Biochemist: The target is a glutaredoxin domain-containing protein from Plasmodiophora brassicae.

Target sequence: MGSSSSKVQLTPEQVTDQYIKSAFIVMFSRTWCLYCKRLKKLLRQLNVDVAIIEVNKHENGSAIMNVLPSISGCQTTPQLFVGGQFVGGSDDVHRLHAEGKFLPLIEERRSSWNK

Starting antibody Fv, numbered sequentially along each chain: VH: EVKLVESGGGLVKPGGSLKLSCAASGFTFSKYDMSWVRQTADKRLEWVASIIDDGSPYYSGSVKGRFTISRDIARNILYLQMSSLRSEDTAMYYCAREGTYDTEFDHWGQGTLVTVSS VL: DVVVTQTPLSLPVSLGDQASISCRSSEVLSSSNGISFLEWYLQKPGQSPKLLIYKASNRFPGVPDRFSGSGSGTDFTLKISRVEAEDLGVYYCFDDSRETYKFGGGTKLEIK

Predicted starting complex, target first:
Amino acid sequence: MGSSSSKVQLTPEQVTDQYIKSAFIVMFSRTWCLYCKRLKKLLRQLNVDVAIIEVNKHENGSAIMNVLPSISGCQTTPQLFVGGQFVGGSDDVHRLHAEGKFLPLIEERRSSWNK
Amino acid sequence: EVKLVESGGGLVKPGGSLKLSCAASGFTFSKYDMSWVRQTADKRLEWVASIIDDGSPYYSGSVKGRFTISRDIARNILYLQMSSLRSEDTAMYYCAREGTYDTEFDHWGQGTLVTVSS
Amino acid sequence: DVVVTQTPLSLPVSLGDQASISCRSSEVLSSSNGISFLEWYLQKPGQSPKLLIYKASNRFPGVPDRFSGSGSGTDFTLKISRVEAEDLGVYYCFDDSRETYKFGGGTKLEIK
């Protein structure tokens, strides 16, 4: 007698991981967050393409934000992921850029991502 | 030459609504963040709202929930829909362009006056 | 809430004087990376504001080199080395560093 399989639903962690890996660069954001506005401006200035997830407007946004701290150690927005790995929030990315480290980090992770 | 021309100001009663427009020219409108900034009679300046190049709106706490910033990219027009107006919303409203560098309001229009009075 | 305070409220000068205008925040404006997102604007009589300085010390294109900005943390200064008649008006600082997005109260530069 074969068991009628119930469909396995993804855990909140698995769903969040799918969003983190949905594009090469993903930013979790809130539409009212001025730090998010400032990071978007930097990314545009640097000509960096980014997939943006506005968690305050997303049907899974609360679940995503409940999980993200266990992945990134960060509870706030913005949160930037490059190649599926956490980079930081607005201040962290601005610091990396000021140190000349942000664009090289992107290019390092791009080669791994495309393999 | 960058030009920003505001219109739609006027006299309105408390609780009323008004829609401001800003006609933009001399730059690629869709590539710049745009803002509304207001100046009250005592000459104080207050940021009101911004809309960035992906269409995301941002609001000051004093107007959140009452004002809506929007734009028509095809016509190069920035809008501010104001609702539930209060006497403290009386001000000269400026349309401002945010720069493409680490600048904020690099170009300003001449303003349109909104007076909220019973 | 971050409060941005400008001093003095009025600064009477003679043409050719040096002028110094202060902007102070109730919280540190610099991030841990040391970047201060603070701007200075001039509004001449009957005109809209115009950008002078961004990121505390960078002159916007076309701004004369007699204008200089400095400071970090909570304290920022705009200096005009030799005031000219075209420099008269109201100066505003603007804090873009945090979820503040606030102008200072203004400093009127005027002839004695």

None of these binders has been made or assayed; structures and binding effects alike are predictions.

What does VL F37Y do in the first round?

Structural biologist: Predicted binding is weaker. The CDR-L1 phenylalanine rests against target R38 and H94, whereas the tyrosine variant cannot be placed reliably. An added hydroxyl may fit poorly there. The starting design remains the reference, the best so far, on which each round builds.

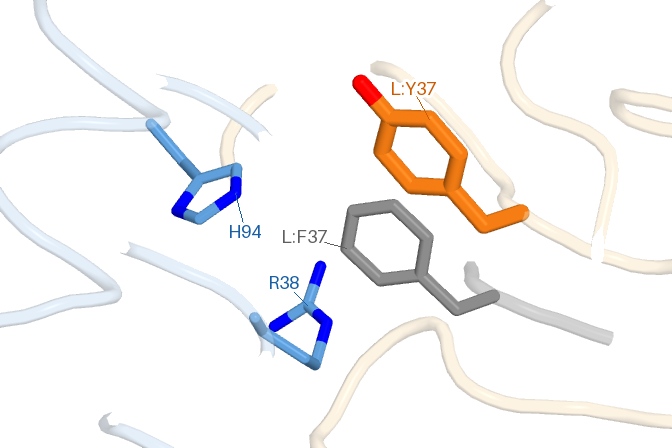
VL F37Y near target R38 and H94, with the old side chain gray, the new one orange and target residues blue. Dashes in these pictures mark polar contacts in a single prediction; the text goes by what most predictions agree on, which may be fewer bonds.

Biochemist: What about VH G99R, in CDR-H3?

Structural biologist: Predicted binding is essentially unchanged, so the reference stays. Either residue only grazes target K41. VH D33 gains a salt bridge to K41, and VH T100 and Y101 reach target R44 and Q45, but VH T103 and E104 lose their bonds to K41. These shifts may cancel out.

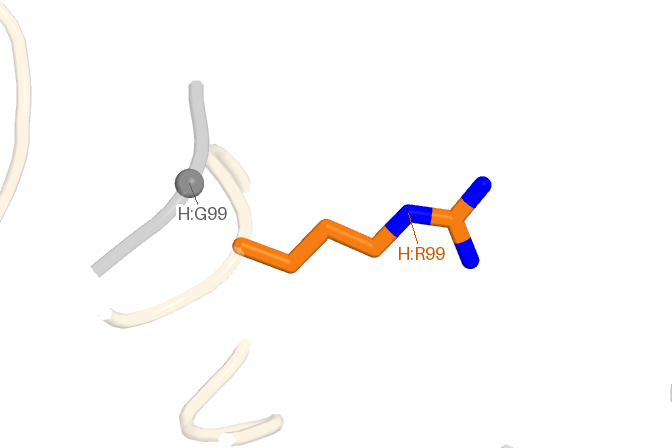
VH G99R, with no target residue close enough to draw.

Biochemist: And VL S31R together with VL Y101D?

Structural biologist: The pair is computed to be unfavorable. VL S31 only brushes target D91, but VL Y101 lies against target L34 and K37 and hydrogen-bonds to the lysine. Losing that ring could be costly, though the variant's placement is uncertain and neither replacement is tried alone.

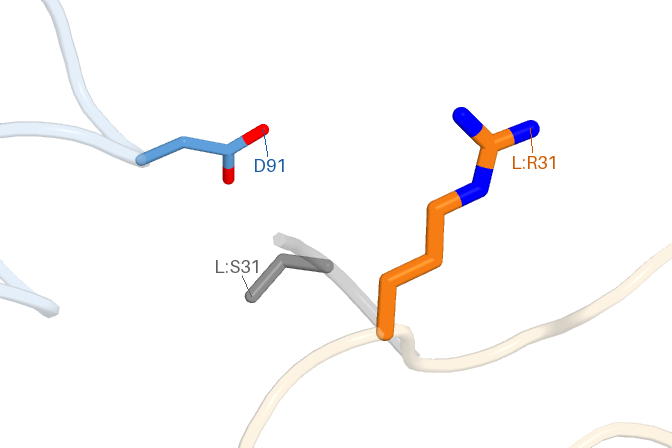
VL S31R near target D91, with the variant laid onto the reference pose.

Biochemist: How does VH D53P fare in CDR-H2?

Structural biologist: Predicted affinity is much higher, and this becomes the reference. Proline keeps the aspartate's packing against target R44 but gives up its salt bridge. Elsewhere, VH D33 gains a salt bridge to target K37, VH G99 a backbone hydrogen bond to target K41, and VH Y101 contact with target L42. Proline restricts the backbone, so it may hold the loop in a shape that seats its neighbors better.

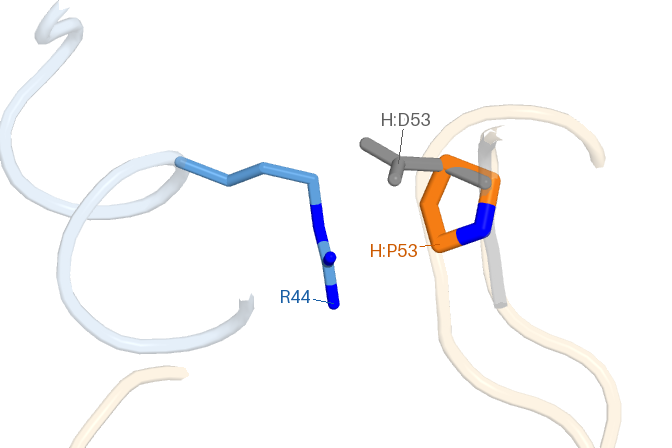
VH D53P beside target R44.

Biochemist: The next round combines VH T103D, VL N33Y and VL D96W. What happens?

Structural biologist: Predicted binding is improved, and all three carry forward. VH 103 trades a backbone hydrogen bond to target K41 for salt bridges with K37, R38 and K41, along a positively charged helix. VL 33 loses a hydrogen bond to the backbone of target D91, but its packing spreads from R95 to include D91 and H94. VL 96 exchanges a salt bridge with target R38 for packing and a backbone hydrogen bond. Both charge pairing and aromatic surface may help, but the credit cannot be divided.

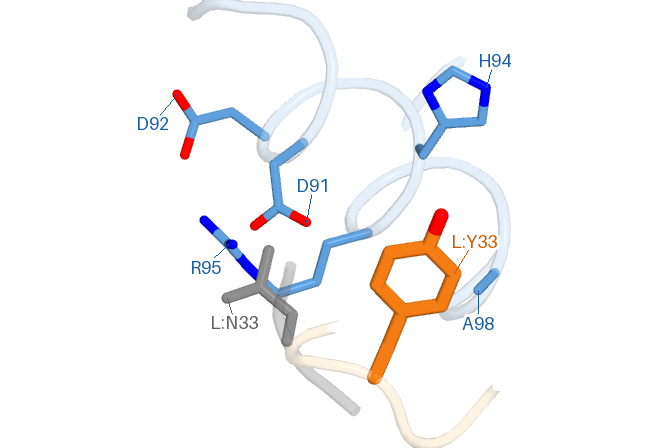
VL N33Y among target D91, D92, H94, R95 and A98.

Biochemist: What comes of VH I52T?

Structural biologist: It is inferior by the score. Isoleucine leans on target K37 and K40, while threonine reaches only K37. The salt bridges from VH D54 to target K40 and VH D103 to target R38 also disappear. Lysines have long hydrocarbon stems, which a smaller, more polar residue probably covers less well.

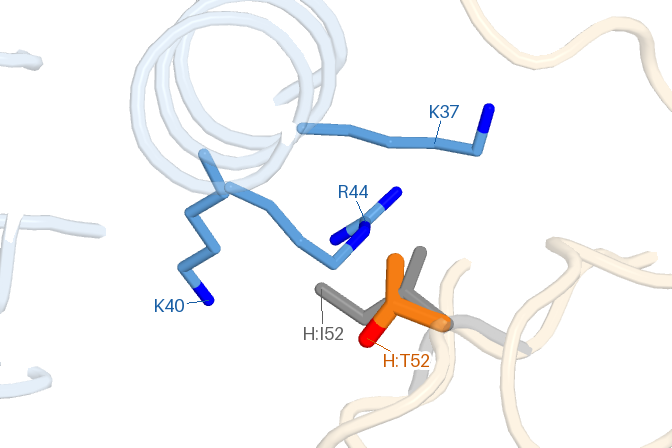
VH I52T with target K37, K40 and R44.

Biochemist: And the combination of VH I52F, VH Y58W and VL S97N?

Structural biologist: Predicted binding is sharply reduced. In the reference, VH I52 meets target K37 and K40, VH Y58 spans target T31 through L34 and K37, and VL S97 skims target Y35 and R38. No dependable arrangement emerges for the variant. The larger rings may crowd CDR-H2, but no single replacement can be blamed.

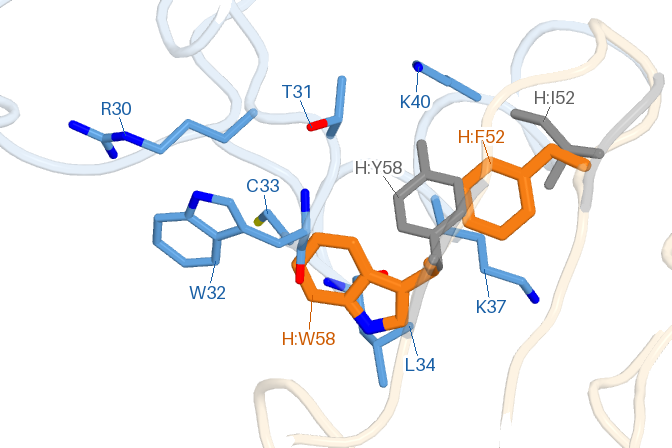
VH Y58W and I52F laid onto the reference pose, near target T31, W32, C33, L34, K37 and K40.

Biochemist: Does VH T100E change anything?

Structural biologist: Predicted affinity is about the same, and threonine stays. Its backbone hydrogen bond to target Q45 gives way to a glancing contact with target K41. The glutamate forms no salt bridge, which may be why the extra charge brings nothing.

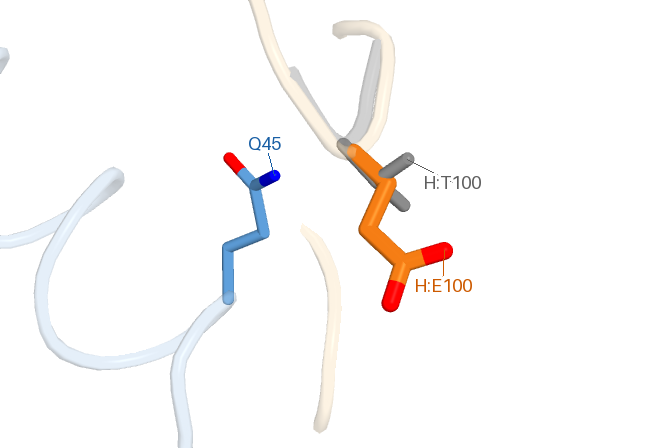
VH T100E near target Q45.

Biochemist: How about VH Y58T?

Structural biologist: Here predicted affinity is lower. Tyrosine covers target T31, W32, C33, L34 and K37 and hydrogen-bonds to K40; threonine retains only W32 and L34. VH D103 also loses its salt bridges to target R38 and K41. This patch seems to need the ring's breadth and reach.

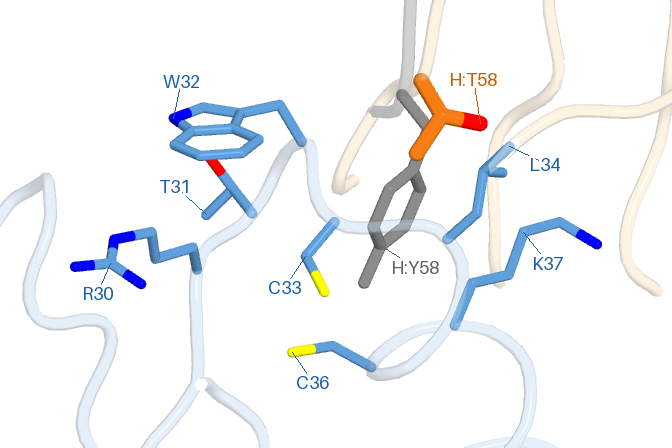
VH Y58T beside target R30 through L34, C36 and K37.

Biochemist: In CDR-H1, what is the effect of VH D33E?

Structural biologist: It is computed to be unfavorable. Aspartate forms salt bridges with target K37, K41 and R44. Glutamate still touches K41 and adds packing against R44, but loses the K41 bridge. The charge is identical, so the extra methylene probably misplaces the carboxylate.

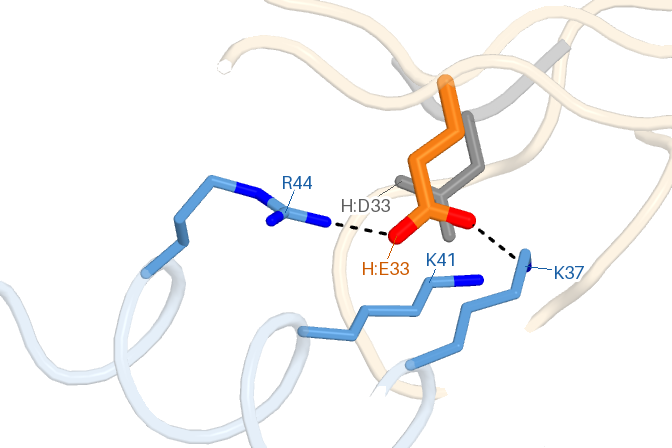
VH D33E with target K37, K41 and R44.

Biochemist: And VH D54W?

Structural biologist: Predicted binding is far weaker. The aspartate pairs with target K40, while the tryptophan variant has no trustworthy placement. Lost charge, added bulk or both could be responsible.

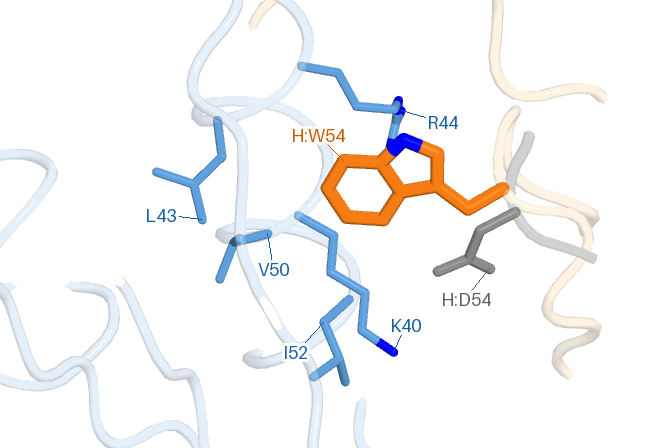
VH D54W near target K40, L43, R44, V50 and I52.

Biochemist: What does VH G99W give?

Structural biologist: Reduced predicted binding. The backbone hydrogen bond to target K41 survives, but those from VL W96 to target R38 and VL E99 to target Y35 are lost, and VH D54 approaches the like-charged target E54. Arginine is tolerated here in the starting design, so size alone is a doubtful explanation; the rigid ring may shift the interface.

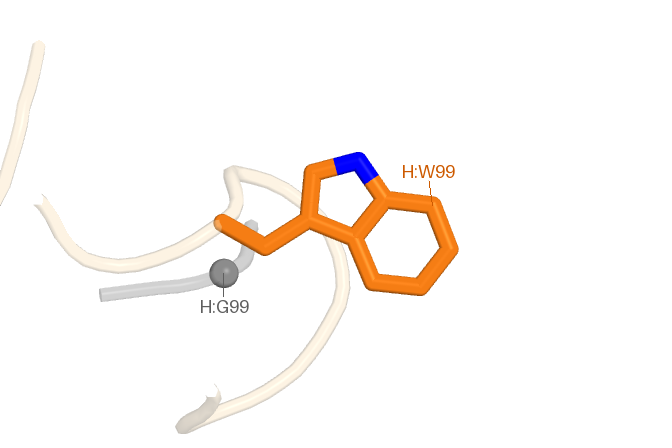
VH G99W, with no target residue within drawing distance.

Biochemist: How do VH S56N and VH E104Q do together?

Structural biologist: Predicted binding is stronger, and both enter the reference. Serine scarcely reaches target K40 and E54, whereas asparagine settles against target T31 and hydrogen-bonds to its backbone. VH E104 has no consistent target partner by this stage, and glutamine lightly touches target K37 and K41. The T31 contact is a plausible contributor, though the replacements are not separated.

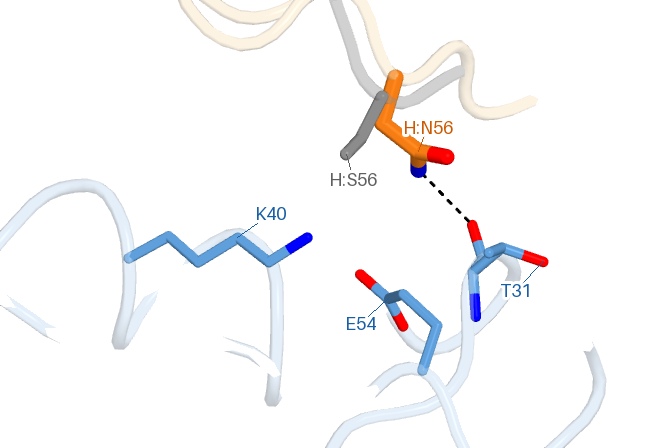
VH S56N with target T31, K40 and E54.

Biochemist: What about VH Y101K?

Structural biologist: It is superior by the score and becomes the reference. Both side chains lie against target Q45, so the local contacts do not explain the gain. Farther away, VL E99 recovers a backbone hydrogen bond to target Y35 that is lost in the previous round, suggesting an indirect effect.

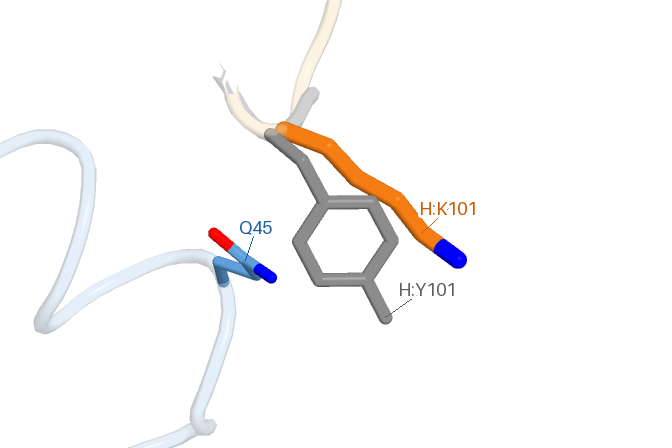
VH Y101K beside target Q45.

Biochemist: And next door, VH D102K?

Structural biologist: Predicted affinity is lower. The position merely swaps a faint contact with target Q45 for one with K41. VH D103 switches from a backbone hydrogen bond to a salt bridge with K41, while VH Q104 loses its hydrogen bond to that lysine and VL E99 its backbone bond to target Y35. A positive charge near K41 may unsettle this network.

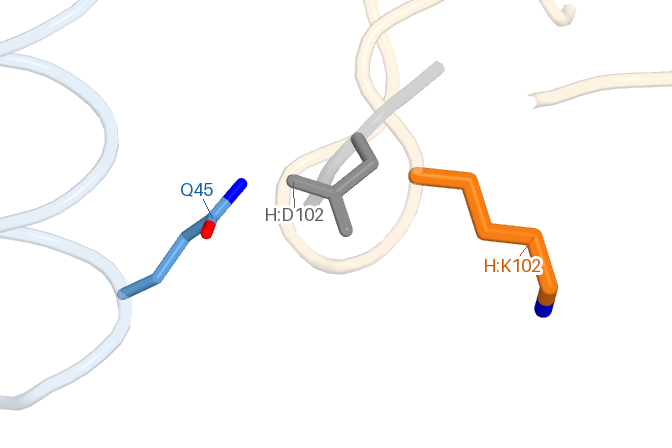
VH D102K near target Q45.

Biochemist: What happens with VH D33S?

Structural biologist: Predicted binding is greatly reduced. Salt bridges to target K37 and R44 give way to a hydrogen bond with R44. VH E98 also loses its bridge to K37, and VH K101 and Q104 lose contacts with target Q45 and K41. Taken with the glutamate result, this suggests that both charge and length matter.

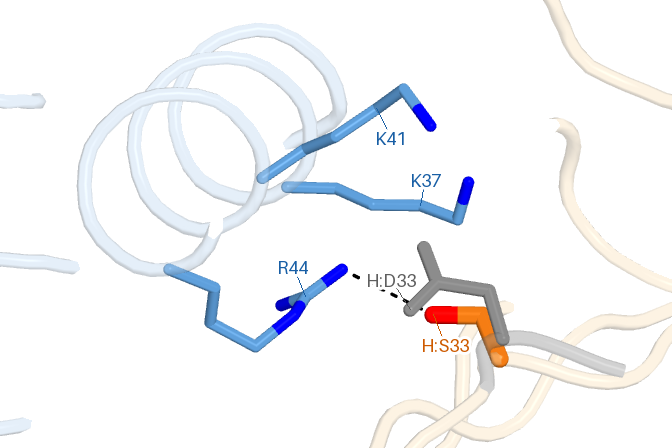
VH D33S with target K37, K41 and R44.

Biochemist: How does VH S50D turn out?

Structural biologist: It is computed to be unfavorable, so serine stays. Serine hardly meets target K37, while aspartate packs against it and forms a salt bridge, so the contacts do not account for the result. Perhaps stripping water from another carboxylate costs more than it returns, since VH D33 and E98 already pair with that lysine.

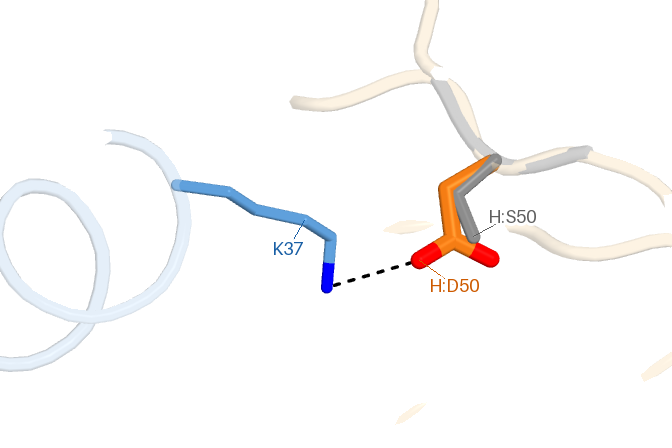
VH S50D beside target K37.

Biochemist: Which design is best overall?

Structural biologist: The reference from round fourteen, whose predicted affinity is far higher than the starting design's and whose interface is modelled with confidence. It carries VH D53P, S56N, Y101K, T103D and E104Q, with VL N33Y and D96W.

Its sequence: VH: EVKLVESGGGLVKPGGSLKLSCAASGFTFSKYDMSWVRQTADKRLEWVASIIPDGNPYYSGSVKGRFTISRDIARNILYLQMSSLRSEDTAMYYCAREGTKDDQFDHWGQGTLVTVSS VL: DVVVTQTPLSLPVSLGDQASISCRSSEVLSSSYGISFLEWYLQKPGQSPKLLIYKASNRFPGVPDRFSGSGSGTDFTLKISRVEAEDLGVYYCFDWSRETYKFGGGTKLEIK

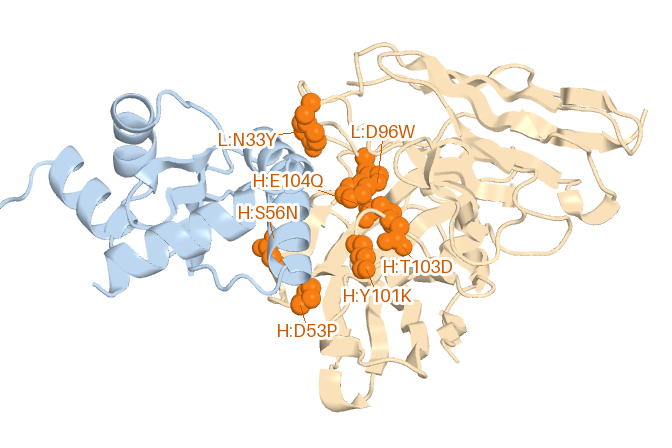
The final complex, with the target pale blue, the binder pale orange and side chains that differ from the start as orange spheres.

Biochemist: So what does this target want from a binder?

Structural biologist: The predictions favor precisely placed acids facing the target helix that bears K37, K40, K41 and R44: aspartates at VH 33 and 54, alongside VH E98. They also favor nonpolar packing on those long side chains, from isoleucine at VH 52 and proline at VH 53, and tyrosine at VH 58 across target T31 to L34. Lysine is preferred to tyrosine at VH 101.

With support only from combined replacements, they favor VH N56 at target T31, VH D103 and Q104 around target K41, VL W96 on target R38, and VL Y33 over target D91, H94 and R95.

They argue against shrinking VH 52 or 58, lengthening or neutralizing VH D33, placing tryptophan at VH 54 or 99 or lysine at VH 102, and adding a hydroxyl to VL F37. Nor do they reward every extra acid, as VH 50 and 100 show: on this basic surface, a charge seems to help only where it fits.